Designing a minibinder against MraZ

A glutamate on a target helix, with leucines and phenylalanines nearby, is the most distinctive residue of this site on the transcriptional regulator MraZ from Candidatus Paceibacterota. The starting binder has 65 residues and meets the site with two helices and the loop between them. All structures and binding effects described here are computed, not measured.

Target sequence: MFIGKYYYTLESKGRVSLPKVFRTHQKNWVITRGLDGAIFLFPETIYQLEVEKLSQLSSHKRIVRDAVRLLSNDAVNLTPDKLGRISIPDYLIATAGLSKNLVIVGSLSKVEIWDRDKYHTYMETLVVAAETTVEQLPGQV

Starting binder: DEEDEEEDEEDLEEPLEEMLKIAVKYEIKHGFFSIIKDIAFLLAEIYGIMSDEELEAMYNKLKNQ

Predicted complex (target, then binder):
């Protein structure tokens, strides 16, 4: 289970340190396009669970093929180097809008990599939306 | 032979429902949200079928079965 928030910088060749607590006992990863402007970093076995079920759907329908494309086309297997760094592919850096300052967060079954400023802007917006949603929950009647 | 995908919206909704079923099974079994739910919502928006509200209602119905 991955939890916590860690601040790092993007280094040359798209390298960034992966927090030691995340890579203890976890060797093989899959990095892929995330949602909401994030990059997702899965343990390989967790990624395989996500893909396995989707692969059972019939591929003759275009929308099913597009689901596979969204999950798999940008995905790369990776292992941290001996210094504990991962190399983020240039196309993922571009799509996530990563700059120099990054935040790496645990997201329970996976890890997320964000541009620091985008992350904090998103979390500010999310907190406001969550407060509004709680006020609208049914339950008093 | 470029055959237009003459699938109507009902044919596209069925795969989305199946993706939501997979997500619900995964969530129940593992206790984590599945990315497949998020992909289904994104594809529904891209294809212009089913609103977020309709998909959420379908997801909740499947979750309560």
């Amino acid at each position: 289970m991955f939890i916590g928030k860690y601040y790092y910088t993007l280094e040359s060749k798209g390298r960034v340190s992966l927090p030691k607590v995340f890579r203890t006992h976890q060797k093989n990863w899959v990095i892929t396009r995330g949602l909401d402007g994030a990059i997702f970093l899965f343990p390989e076995t967790i990624y395989q669970l996500e893909v396995e079920k989707l692969s059972q759907l019939s591929s003759h329908k275009r929308i099913v093929r597009d689901a596979v494309r969204l999950l798999s086309n940008d995905a790369v297997n990776l292992t941290p180097d001996k210094l504990g760094r991962i190399s983020i592919p240039d196309y993922l850096i571009a799509t996530a809008g990563l700059s120099k300052n990054l935040v790496i967060v645990g997201s329970l079954s996976k890890v997320e990599i964000w541009d620091r400023d985008k992350y904090h802007t998103y979390m500010e917006t999310l907190v406001v939306a969550a407060e509004t949603t709680v006020e609208q929950l049914p339950g008093q009647v | 032979d470029e055959e237009d995908e003459e699938e109507d919206e009902e044919d596209l909704e069925e795969p989305l429902e199946e993706m939501l079923k997979i997500a619900v099974k995964y969530e129940i079994k593992h206790g984590f949200f599945s990315i497949i739910k998020d992909i289904a919502f994104l594809l529904a928006e891209i294809y212009g079928i089913m609103s977020d509200e309709e998909l959420e209602a379908m997801y909740n119905k499947l979750k309560n079965q």

The glutamate is target E50, which hydrogen-bonds to binder S34 and to the backbone of binder I35. Changes always refer to the binder, and each variant is built on and compared with the running best, initially the starting design.

1. The model says F33D/I36F weakens the interface. In the starting design, loop residue F33 only grazes target E50, and I36, in helix 2, grazes target E50 and L54. The variant cannot be placed with confidence, so its contacts are unknown. An aspartate may be repelled by E50, or a phenyl ring may be too bulky at position 36.

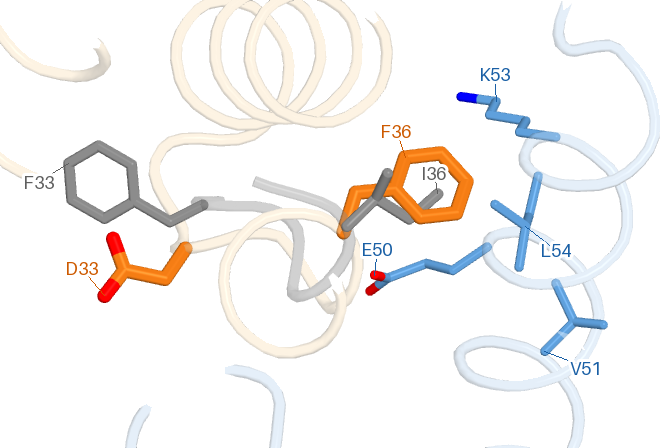
F33D/I36F near target E50, K53 and L54, with old side chains in gray, new ones in orange and target residues in blue. These views use one predicted model apiece and draw its polar contacts as dashes; only those that persist from model to model count as bonds in the text.

2. L12F/P15V/F32V is predicted to bind more loosely than the running best. In helix 1, L12 originally rests on target I63 and P15 on target K61, I63 and V64, while F32 in the loop covers target L108 and S109. No reliable pose emerges. The replacements are all nonpolar, so altered shape is a plausible cause.

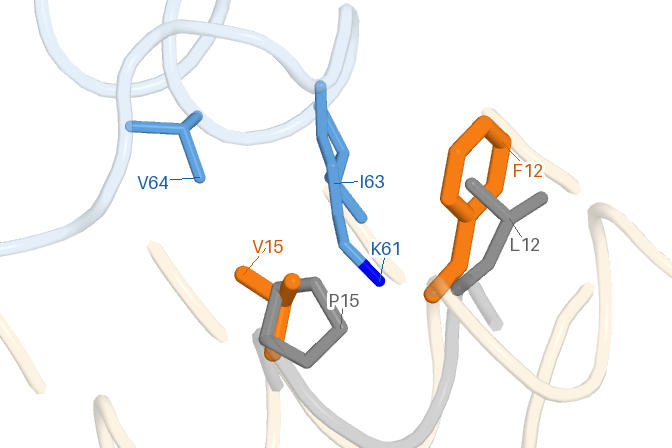
L12F/P15V beside target K61, I63 and V64.

3. When E7D/I36N/Y47W is introduced, predicted binding declines sharply. Binder E7 and I36 make only glancing contacts, but binder Y47, in helix 2, lies against target R62, I63 and D66 and hydrogen-bonds to D66 and the I63 backbone. Tryptophan is larger and lacks the hydroxyl, which could matter, although the variant's uncertain placement leaves this unconfirmed.

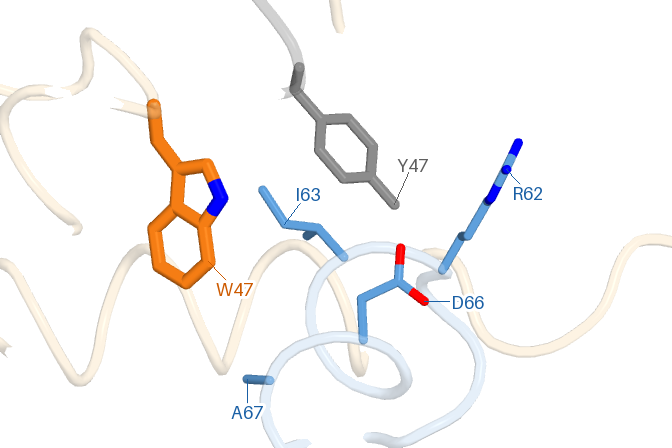
Y47W overlaid on the earlier design's pose, with target R62, I63, D66 and A67.

4. According to the model, L12M/L16A weakens the interface. Both leucines lie on target I63, a turn apart on helix 1. The variant has no dependable pose, but alanine's short side chain would be expected to leave more of that hydrophobic residue uncovered.

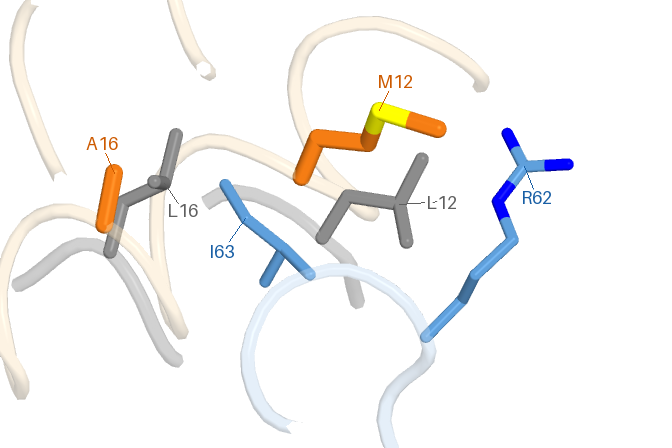
L12M/L16A beside target R62 and I63.

5. E5D/I39Q/L43P is likely much looser than the running best, by prediction. Binder E5 is peripheral, whereas I39 contacts target A67 and L71, and L43 contacts target I63, D66, A67 and L70. The model finds no convincing arrangement for the variant. Glutamine brings a polar amide to a largely nonpolar surface and proline tends to break helices, so either could disrupt the packing of helix 2.

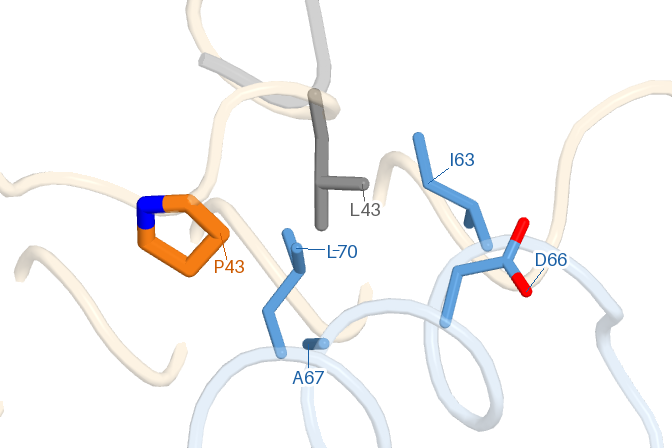
L43P superimposed on the earlier design's pose, with target I63, D66, A67 and L70.

6. With E3S/Y26F/H30Q, predicted binding improves, and all three changes are carried forward. Binder position 3 stays clear of the target. F26 keeps the tyrosine's packing against target L49 and E50, while Q30 only brushes target I46 and L49, where histidine had leaned on L49. The contacts show no obvious gain, though removing a hydroxyl may make the ring cheaper to bury.

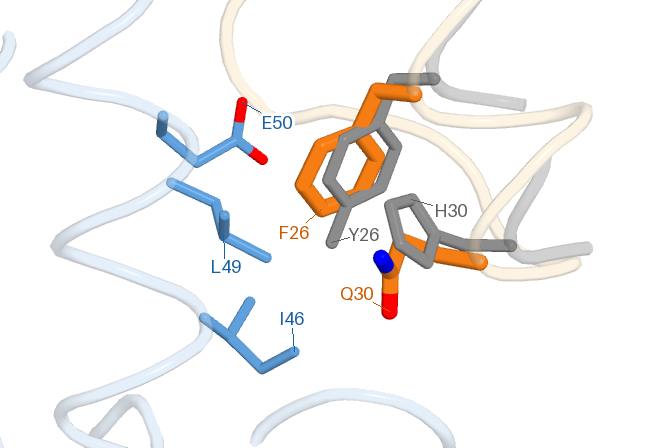
Y26F/H30Q beside target I46, L49 and E50.

7. The model says F33I/S34T greatly weakens the interface. Binder I33 skims target S109 as phenylalanine did, and T34 retains the hydrogen bond to target E50, so the contacts do not explain the loss. Both new residues branch at the β-carbon, which might strain the loop.

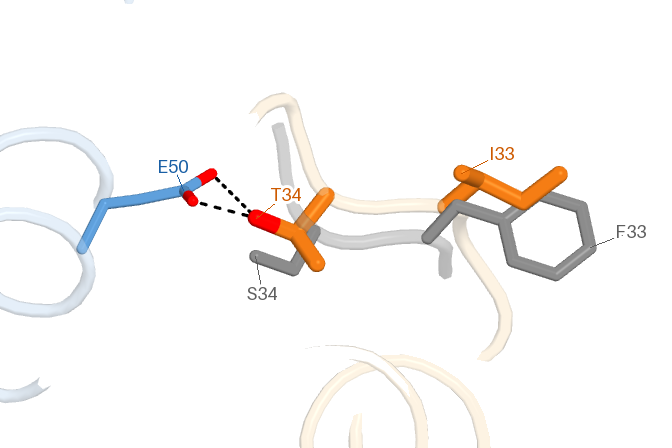
F33I/S34T near target E50.

8. D11E/K25S is predicted to bind more tightly and becomes the running best. Binder position 11 remains at the edge of target K61, position 25 has no persistent contact before or after, and binder I35 loses its contact with target L71. The gain is not evident from these contacts. A longer acid near K61 and one less lysine near target K53 may improve the electrostatics.

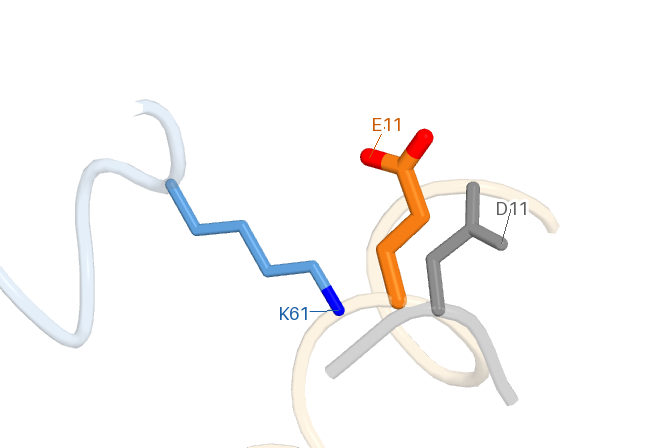
D11E beside target K61.

9. When P15S/M19L/F33P/D38E is introduced, modelled binding improves, and the set is kept. Binder S15 retains only target I63 among proline's partners. L19 keeps target A67 and exchanges V64 for L57 and I63. P33 is barely in contact, and E38 rests on target L35 as aspartate did. Elsewhere, binder I22 reaches target L54, S25 hydrogen-bonds to target K53, and I36 shifts from target E50 to K53. Helix 1 may seat better with a leucine at 19 and no proline at 15, but no change is tested alone.

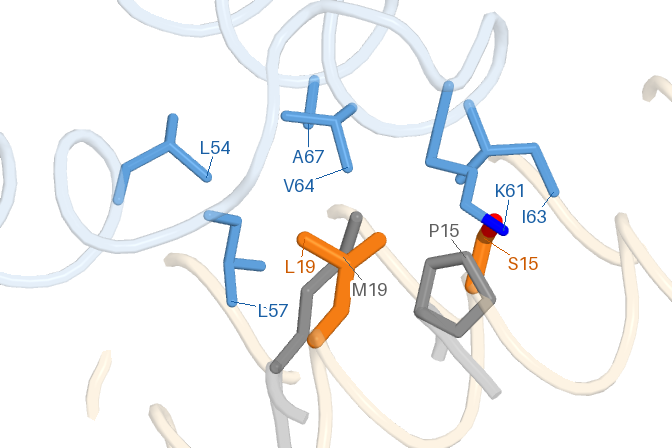
P15S/M19L among target L54, L57, K61, I63, V64 and A67.

10. In the model, S15A/F32M weakens the interface substantially. Binder A15 has only fleeting contact where serine lay on target I63, and M32 keeps target S109 but gives up I46. Binder L19, I22 and F26 also lose target L57, L54 and K53, respectively. This suggests that helix 1 shifts, though it is unclear which change moves it.

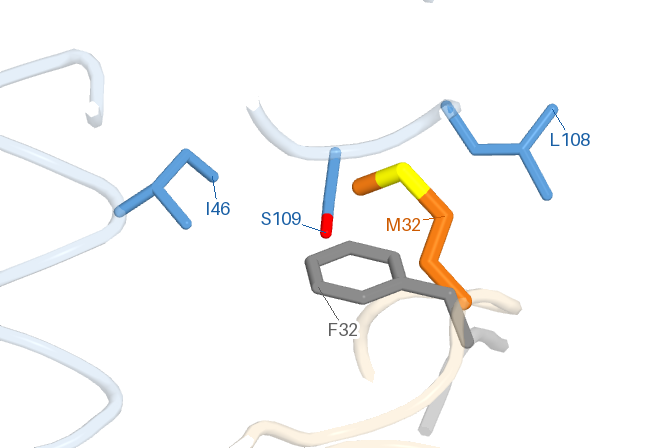
F32M near target I46, L108 and S109.

11. L12F/E38V is predicted to be far looser than the running best. Binder F12 still meets target I63, and V38 still meets target L35. The losses lie elsewhere: binder L19 leaves target L57, and F26 and I36 leave target K53. A bulky ring at 12, also present in variant 2, may displace the helix, and removing the acid at 38 may contribute.

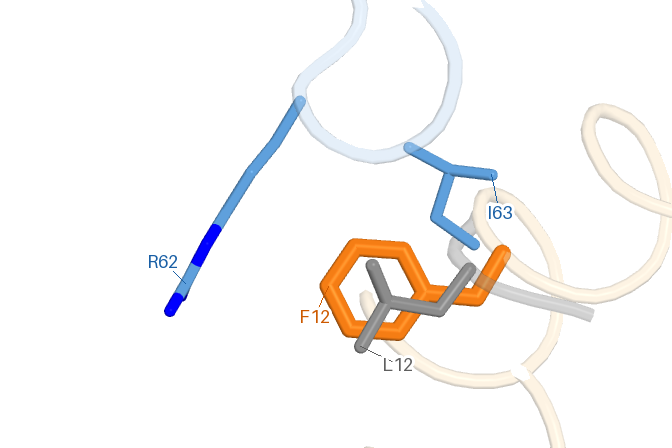
L12F beside target R62 and I63.

12. With L12M/I22A, predicted binding holds steady, and the running best is retained. Binder M12 stays on target I63. A22, in helix 1, keeps target K53 and L57 but no longer reaches L54, and binder E18 and L19 lose L57. These losses appear tolerable. Since methionine is accepted here, L16A becomes the likelier cause of the decline in variant 4.

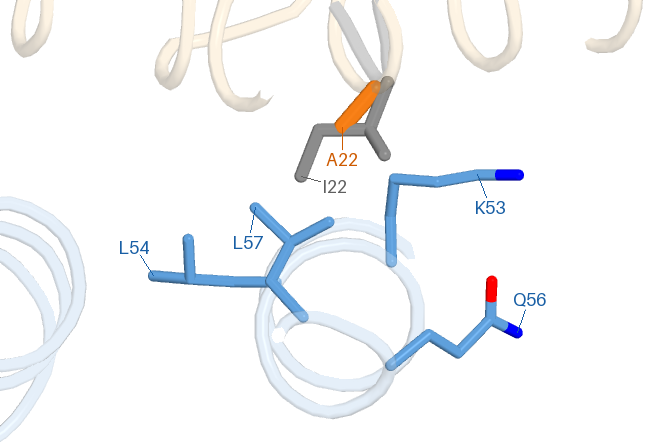
I22A beside target K53, L54, Q56 and L57.

13. The model says I22V/K29E/F32K/E38D leaves the interface about as strong, and the variant is not adopted. Binder V22 loses target L54, K32 gives up the ring's contacts with target I46 and S109, and D38 stays on target L35. E29, replacing a lysine with no stable partner, forms a salt bridge with target K53. That pairing may offset the lost packing.

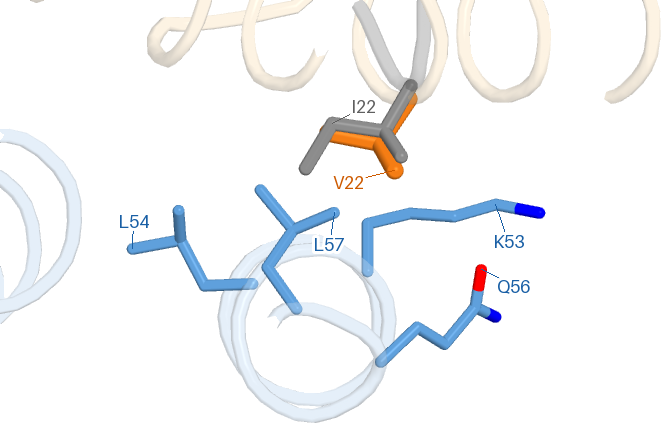
I22V beside target K53, L54, Q56 and L57.

14. E11S/S15N/F26Y/F32V is expected to bind much more loosely than the running best. Binder S11 loses the salt bridge that E11 has by now formed with target K61, and V32 is out of contact. N15 hydrogen-bonds to target K61, and Y26 hydrogen-bonds to target E50 while leaving K53. Binder E7 and I35 gain target R62 and L71, respectively, but L12 loses target I63, and E18 and L19 lose target L57. The new hydrogen bonds apparently cannot make up for the lost charge pair and packing.

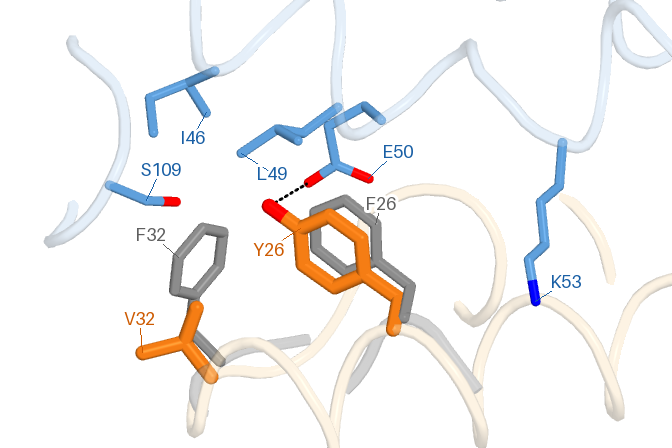
F26Y/F32V near target I46, L49, E50, K53 and S109.

15. When E11D/E18K/I35R is introduced, predicted binding falls steeply. The shorter D11 loses the salt bridge to target K61, while K18 stays on target L57. At the start of helix 2, binder I35 had nestled against target F40, F42 and E50. Arginine keeps F42 and the backbone bond to E50, reaches target L71 and hydrogen-bonds to the backbone of target R33, but loses F40. Binder S15 and L16 also leave target I63. Burying a long, charged side chain in this aromatic pocket is probably costly, though the other changes may share responsibility.

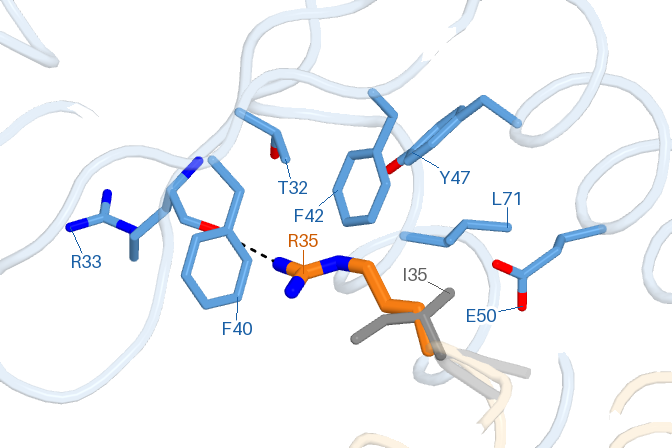
I35R among target R33, F40, F42, E50 and L71.

16. The model says K29E/F32L/I35V strengthens the interface, and these changes are carried forward. Binder E29 again pairs with target K53, L32 trades target I46 for M1 while keeping S109, and V35 preserves isoleucine's pocket contacts and backbone bond. Binder P33 now lies on target L108, with a backbone hydrogen bond to S109, and E38 leaves target L35 for a salt bridge with K110. Binder I36 and I39 lose target K53 and L71, respectively. The smaller side chains at 32 and 35 may let the loop settle closer, complementing the new charge pairs.

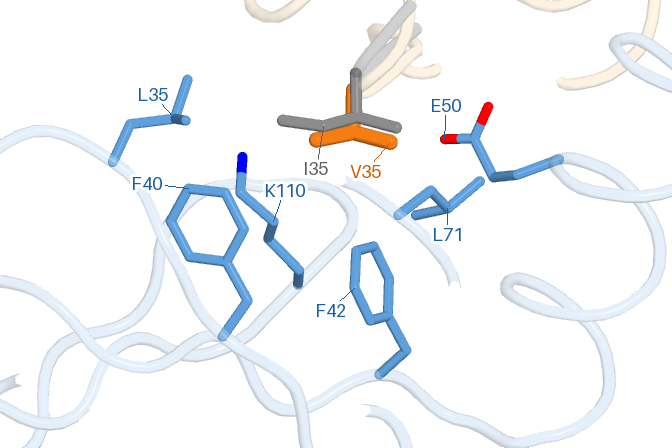
I35V among target L35, F40, F42, E50, L71 and K110.

17. S15N/E18L/F26L/P33G is predicted to bind far more loosely than the running best. Binder S15 and E18 had touched target I63 and L57, F26 had spanned target L49, E50 and K53, and P33 had engaged target L108 and S109. The variant's position is unresolved. Losing the broad ring or making the loop more flexible could each contribute.

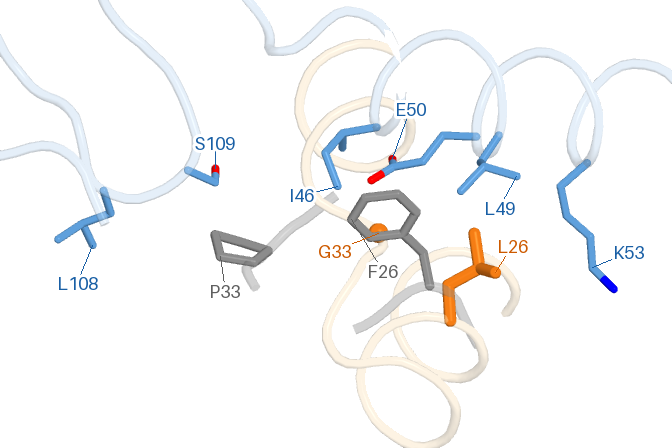
F26L/P33G near target L49, E50, K53, L108 and S109.

18. With S34Y/I36F, modelled binding drops markedly. Binder S34 had hydrogen-bonded to target E50 and I36 had rested on target L54, but no trustworthy pose is found with aromatic rings in their place. Together with variants 1 and 7, this suggests little spare room where the loop enters helix 2.

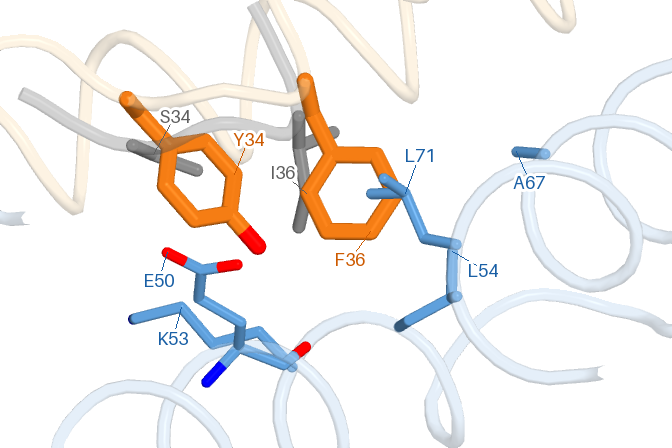
S34Y/I36F near target E50, K53, L54, A67 and L71.

19. According to the model, L12Q/I22A/I46K leaves the interface about as strong, so the running best stands. Binder Q12 still lies on target I63, A22 keeps only target K53, and K46 grazes target D66 where isoleucine had no lasting contact. Binder L19 loses target L57 and I63, and L32 loses target M1. New contacts may compensate: binder S25 with target K53, F26 with target I46, and L43 with target I63.

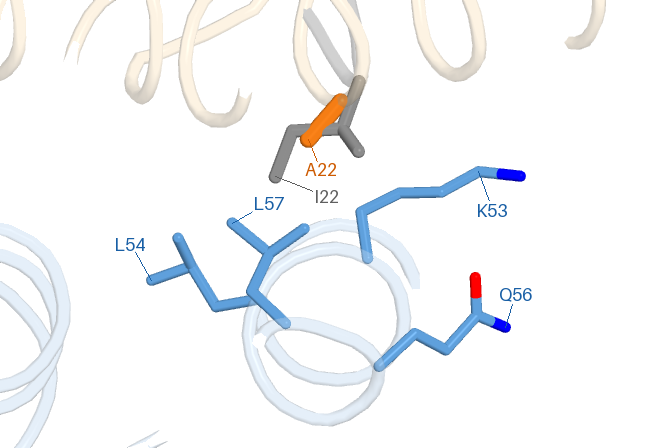
I22A beside target K53, L54, Q56 and L57.

The best design overall is variant 16, which also carries the changes from variants 6, 8 and 9. Its interface is modelled with confidence, and it is predicted to bind far better than the starting design.

Final binder: DESDEEEDEEELEESLEELLKIAVSFEIEQGLPSVIKEIAFLLAEIYGIMSDEELEAMYNKLKNQ

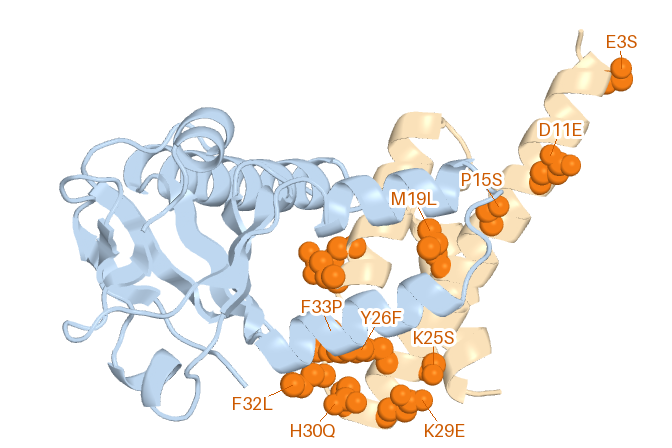
The final complex, with the target in pale blue, the binder in pale orange and side chains that differ from the start as orange spheres.

The predictions favor a binder that combines compact nonpolar packing with well-placed acids, although every variant bundles changes and individual preferences remain inferences. At the center, they favor a small aliphatic residue at binder position 35 against target F40 and F42, with its backbone and S34 hydrogen-bonding to target E50. In the loop, L32 and P33 suit the surface around target L108 and S109.

On helix 1, the preferred arrangement has S15, L16 and L19 against target I63 and F26 across target L49, E50 and K53. On helix 2, it keeps I36 on target L54, I39 and L43 on target A67, and Y47 hydrogen-bonded to target R62 and D66. Glutamates at binder positions 11, 29 and 38 complement target K61, K53 and K110, respectively, although E38 also lies near the like-charged target E112.

Binder position 22 appears to tolerate smaller side chains, and position 12 accepts flexible ones. The predictions argue against aromatic rings at 12, 34 and 36, β-branched residues at 33 and 34 together, arginine at 35, and polar or helix-breaking replacements at 39 and 43.